The binder covers a largely helical surface of RayT, a REP element-mobilizing transposase from Bacteroidota, where charged side chains lie among aromatic and aliphatic ones, bordered by loops near the C-terminus.

Target sequence: MGFKYSITTNEKYFLTITVVDWVDVFTRKELAAVIVDALNYCIEHKGLQVYAWCLMPSHLHLIASTNNDEILLSDVMRDFKKFTSKEVVKTIQLIPESRREWLLNKFEFAGRYNPKIKNYKFWQDGLHPIEVTSNKFTDQKLNYIHQNPVEAGIVYSAKDYILSSAAVYAGEYPGLVKVTILE

Starting nanobody (VHH): DVQLVESGGGLVQPGGSLRLSCVASGFEIVYYNMGWVRQAPGKGLEWVSDIYILGFTLYADSVKGRFAISRDNAKNTLYLQMNRLKPEDTAVYYCARHSFFRRADDDLPSLIAGQGTQVTVSS

All structures and binding outcomes here come from computation, not experiment. Residues are numbered sequentially along each chain, without an antibody scheme. Each candidate makes substitutions in the baseline, the best binder so far, and is compared with it.

## Candidate 1

With Asn33Ile, Leu54Asp and Ser99Gly, predicted affinity falls sharply, and the starting design remains the baseline. No reliable pose emerges. In the baseline, Leu54 rests against the target's Lys29, Ala32, Ala33, Leu163 and Leu176, while Ser99 hydrogen-bonds to target Asp37, which binder Asn33 only grazes. Putting a charge on a mostly nonpolar patch and removing a bonding hydroxyl could both be costly.

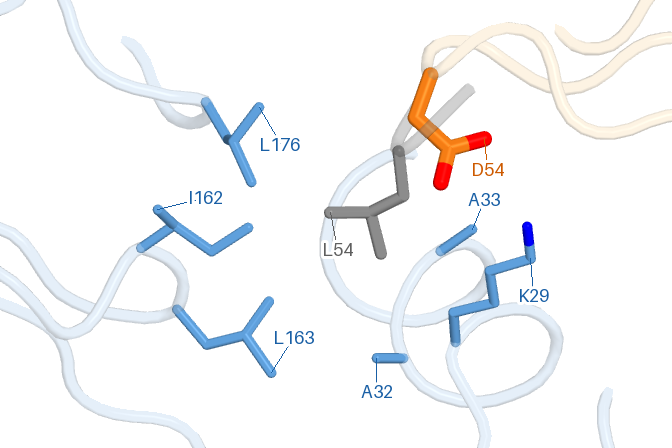
Leu54Asp beside target Lys29, Ala32, Ala33 and Leu163, with the old side chain gray, the new one orange and target residues blue. Only one of the repeated predictions is pictured each time, with dashes for its possible hydrogen bonds; only those that persist from model to model count as bonds in the text.

## Candidate 2

Glu28Asp with Phe101Met is expected to help, and both enter the baseline. Neither acid at binder position 28 makes a lasting contact. Met101 lies against target Ala38, Tyr41 and Phe83, as phenylalanine did, while binder Leu54 loses target Leu176. Flexible methionine may fit more easily, but the contacts do not explain the gain.

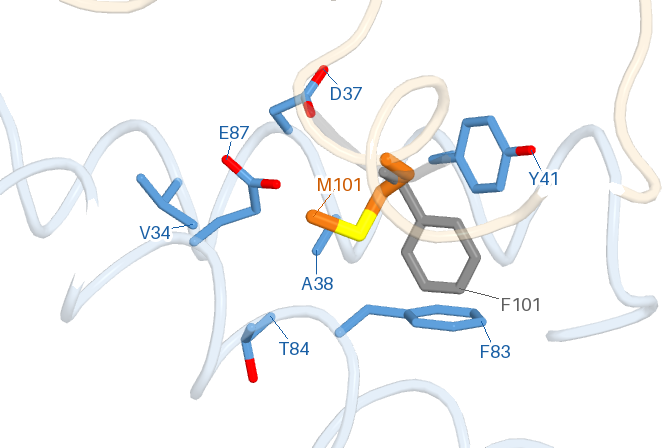
Phe101Met among target Ala38, Tyr41 and Phe83.

## Candidate 3

The variant carrying Asn33Tyr and Phe100Met is predicted to bind much worse and is dropped. It cannot be placed with confidence. Both original residues hydrogen-bond to target Asp37, Phe100 through its backbone, and Phe100 also covers target Ala33, Val34 and Glu87. A bulky tyrosine may disrupt this arrangement, or methionine may replace the ring poorly.

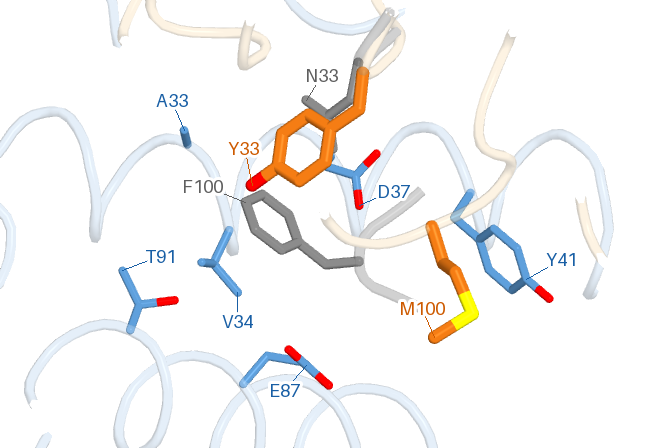
Phe100Met and Asn33Tyr overlaid on the baseline pose, near target Val34, Asp37 and Glu87.

## Candidate 4

Tyr31His, Arg102Gly and Pro109Ser send computed binding up substantially, giving a new baseline. His31 keeps tyrosine's contacts with target Asn40, Leu176 and Lys178, though not Val177. Its backbone now hydrogen-bonds to Asn40, and its bond to the target backbone moves from Pro174 to Gly175. Binder positions 102 and 109, previously without stable contacts, brush target Tyr41 and His45 respectively, and the binder's Ile53, Leu54 and Phe100 gain packing. Adding glycine and removing proline may let the long binding loop settle, but no substitution is tested alone.

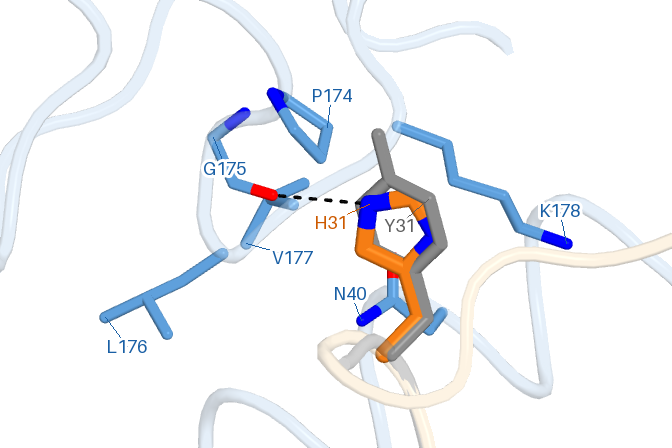
Tyr31His beside target Asn40, Gly175, Leu176 and Lys178.

## Candidate 5

Together, Asp28Thr, Leu54Asp and Phe100Tyr are expected to hurt badly, so the baseline stands. No dependable complex is modelled. Aspartate again replaces leucine at the nonpolar patch, a likely liability. The other substitutions might disturb Asp28's contact with target Pro174 or Phe100's fit against target Val34, Asp37 and Phe83.

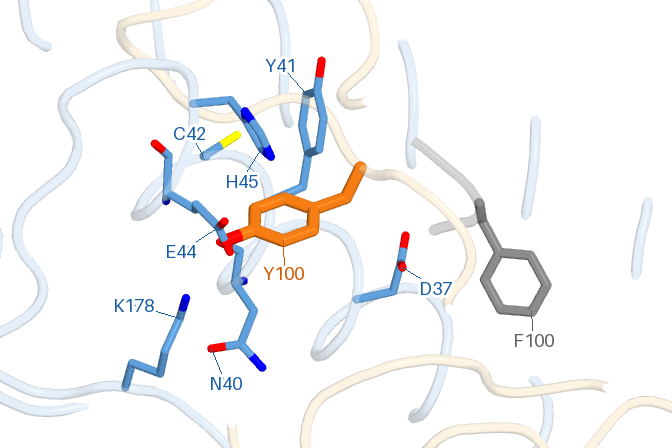
Phe100Tyr overlaid on the baseline pose, with target Asp37, Asn40 and Tyr41.

## Candidate 6

Predicted affinity rises with Phe100Thr, Asp106Gly and Ser110Ala, and all three are kept. Thr100 preserves the backbone hydrogen bond to target Asp37 and touches target Phe83 and Glu87, so a ring appears unnecessary here. Ala110 sits against target Tyr41 and His45 as serine did, and binder position 106 still has no stable partner. Elsewhere, binder Asn33, Ser99 and Met101 gain contacts with target Asp37, Tyr41 and Lys46 respectively, while other contacts lapse, leaving the source of the gain uncertain.

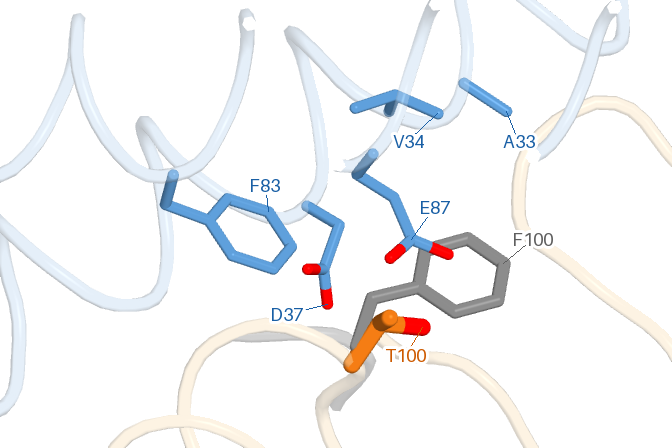
Phe100Thr near target Asp37, Phe83 and Glu87.

## Candidate 7

His31Tyr, Phe56Tyr and Ser109Gly are predicted to be harmful as a set and are not adopted. Tyr31 returns its hydrogen bond from the backbone of target Gly175 to that of Pro174, and regains target Val177. Binder positions 56 and 109 keep their partners. This suggests, as candidate 4 does, that the Gly175 arrangement is preferable, although the other substitutions could contribute.

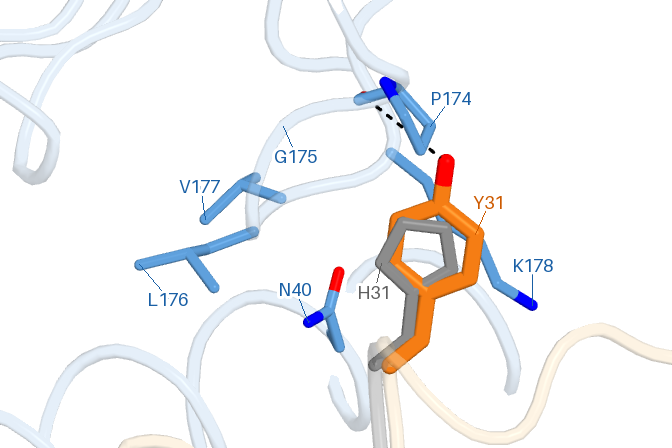
His31Tyr beside target Asn40, Pro174, Gly175 and Val177.

## Candidate 8

Computed binding goes down steeply with Thr100Arg, Met101Phe and Ser109Asp, which are discarded. Arg100 forms a salt bridge with target Asp37, but the hydrogen bonds to Asp37 from binder Ser99 and the backbone at 100 and 101 disappear. Phe101 lacks methionine's reach to target Cys42, Lys46 and Asp79, and Asp109 loses a glancing contact with target His45. The charge pair seems a poor trade for a closely seated loop.

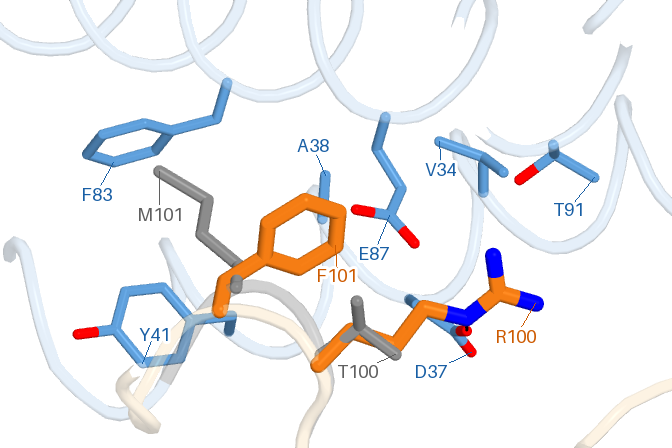
Met101Phe and Thr100Arg among target Asp37, Tyr41, Phe83 and Glu87.

## Candidate 9

Combining Leu54Asp, Phe56Trp and Thr100Ile makes predicted affinity fall a long way, and the baseline is unchanged. Asp54 retains target Lys29 and Ala33 but loses Ala32, Leu163 and Leu176, supporting the inference that this patch needs a hydrophobic partner. Trp56 trades target Ala33 for Ile95, while Ile100 keeps the backbone bond to target Asp37. Asp54 is the leading suspect, though it is not isolated.

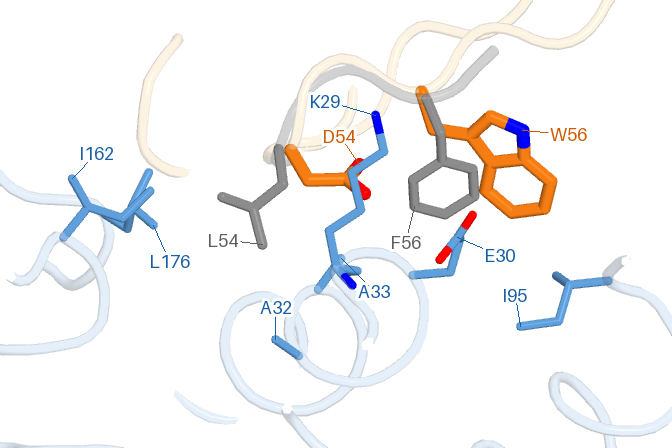
Leu54Asp and Phe56Trp near target Lys29, Glu30, Ala33 and Ile95.

## Candidate 10

His31Gly with Met101Phe is predicted to be harmless but offers no clear gain, so neither is kept. Gly31 retains only the backbone bond to target Asn40. Phe101 this time preserves all of methionine's contacts, including the backbone bond to target Asp37, and adds target Phe80. Phenylalanine can evidently fit, which points toward Arg100 or Asp109 as the trouble in candidate 8. A gain at 101 could also be masking a loss at 31.

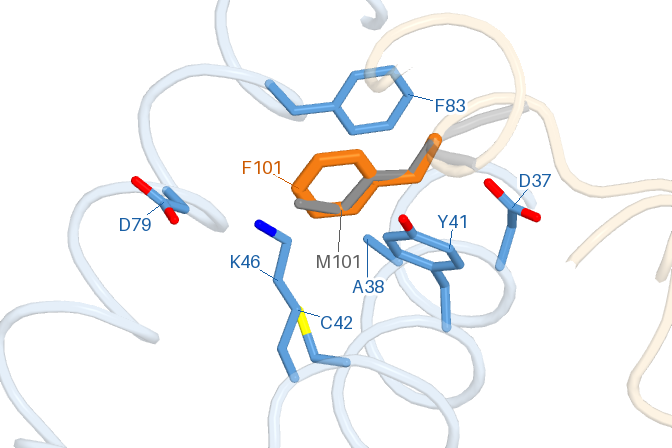
Met101Phe among target Asp37, Tyr41, Cys42 and Phe83.

## Candidate 11

With His31Gln, Tyr32Lys and Leu54Ile, the nanobody is predicted to bind far worse, and the baseline holds. Its placement is uncertain. Binder Tyr32 had hydrogen-bonded to target Glu44 and Lys178; lysine might suit the acid but repel the base. Isoleucine branches closer to the backbone than leucine and may fit position 54 poorly. Gln31's role cannot be separated.

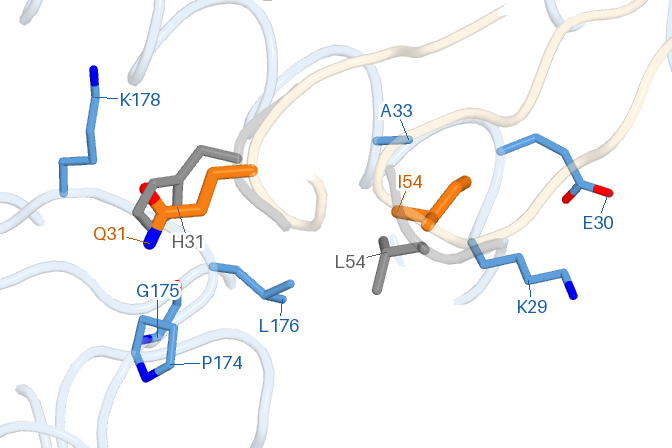
Leu54Ile and His31Gln overlaid on the baseline pose, near target Lys29, Ala33, Gly175 and Leu176.

## Candidate 12

Val30Arg, Met101Tyr and Asp107His are expected to hurt severely and are set aside. Without a trustworthy pose, only the old contacts offer clues: Val30 touches target Pro174, and Asp107 hydrogen-bonds to target Tyr41. Both could be lost, and Tyr101's hydroxyl may be hard to accommodate in a pocket that accepts methionine or phenylalanine.

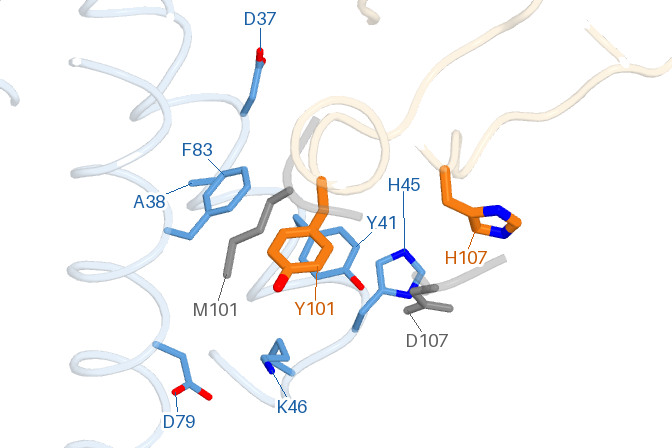
Met101Tyr and Asp107His near target Tyr41, His45 and Phe83.

## Candidate 13

Thr100Tyr, Met101Leu and Asp107Ile bring computed binding far down, and none is retained. No convincing pose is found. Isoleucine cannot make a side-chain hydrogen bond to target Tyr41, and branched leucine may not reach as far into the pocket as methionine. Tyr100 also appears in candidate 5, but both times alongside other suspects.

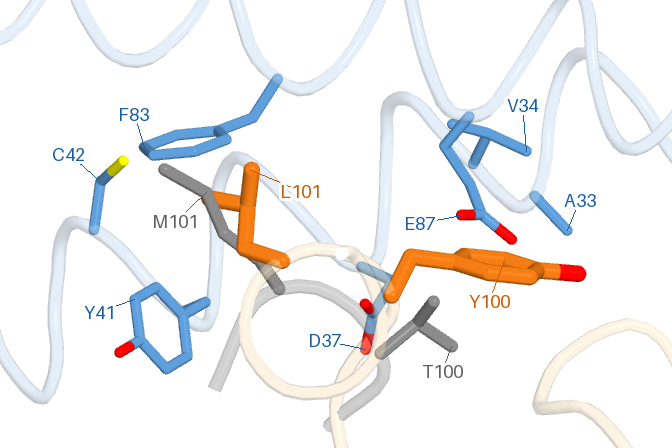
Met101Leu and Thr100Tyr among target Asp37, Tyr41, Phe83 and Glu87.

## Candidate 14

The combination of Ser99Arg, Thr100His and Met101Ile is predicted to be very harmful, leaving the baseline in place. The binding geometry is unresolved. All three original residues hydrogen-bond to target Asp37, so larger or differently branched side chains may push this stretch out of position.

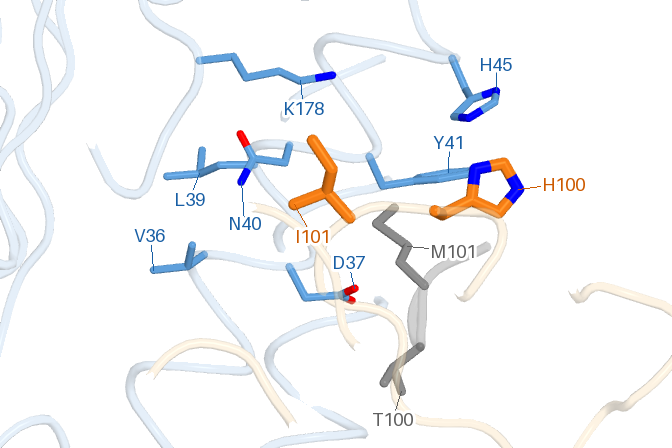
Met101Ile and Thr100His overlaid on the baseline pose, with target Asp37, Asn40 and Tyr41.

## Candidate 15

After Asp28Gln, His31Gln and Ile53Val, predicted affinity rises, and this becomes the baseline. Gln28 still touches target Pro174. Gln31 keeps histidine's hydrogen bonds to target Asn40 and Gly175 while losing Lys178, so it is unlikely to explain candidate 11 by itself. The smaller Val53 holds target Val36 but releases Asp37. With contacts lost and none gained, the improvement has no obvious explanation.

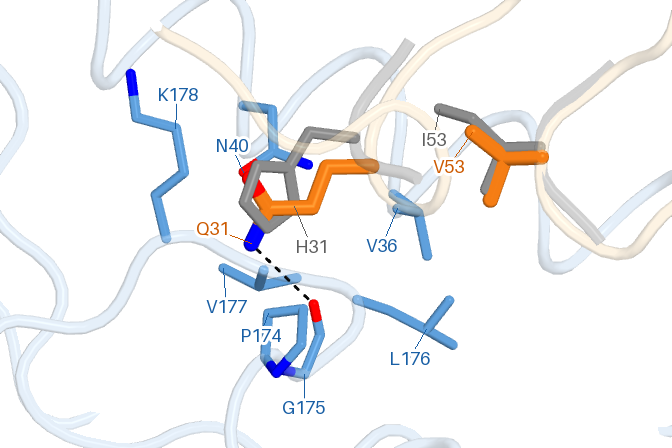
His31Gln and Ile53Val near target Val36, Asn40, Gly175 and Leu176.

## The resulting design

Candidate 15 is the best overall and is predicted to bind far better than the start, with a confidently modelled interface. It carries Glu28Gln, Tyr31Gln, Ile53Val, Phe100Thr, Phe101Met, Arg102Gly, Asp106Gly, Pro109Ser and Ser110Ala.

Final sequence: DVQLVESGGGLVQPGGSLRLSCVASGFQIVQYNMGWVRQAPGKGLEWVSDIYVLGFTLYADSVKGRFAISRDNAKNTLYLQMNRLKPEDTAVYYCARHSTMGRADGDLSALIAGQGTQVTVSS

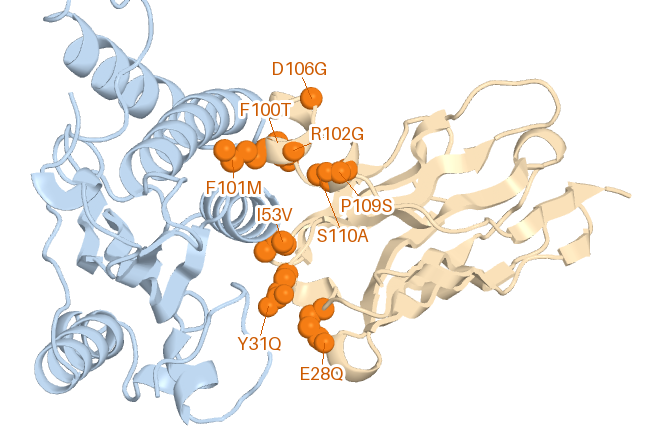
The final complex, with the target pale blue, the binder pale orange and side chains that differ from the start as orange spheres.

## What RayT wants from a binder

The predictions favor a loop that hydrogen-bonds to target Asp37 through Ser99 and the backbone at 100 and 101. Compact threonine suits 100, while methionine, or in some settings phenylalanine, suits 101 beside target Ala38, Tyr41 and Phe83. Binder Asp105 and Asp107 bond to target Tyr41, Asp105 also pairs with target Lys46, and small residues at 109 and 110 meet target His45.

Elsewhere, the favored binder has leucine at 54 on the nonpolar patch, flanked by hydrophobic residues at 53 and 56. Glutamine or histidine at 31 reaches target Gly175, and binder Tyr32 and Arg97 engage target Glu44.

The predictions argue most consistently against aspartate at 54. Replacing Ser99, Tyr32 or Asp107, putting arginine or tyrosine at 100, and putting leucine, isoleucine or tyrosine at 101 also accompany large computed losses. Because substitutions always come in groups, each of these preferences remains an inference.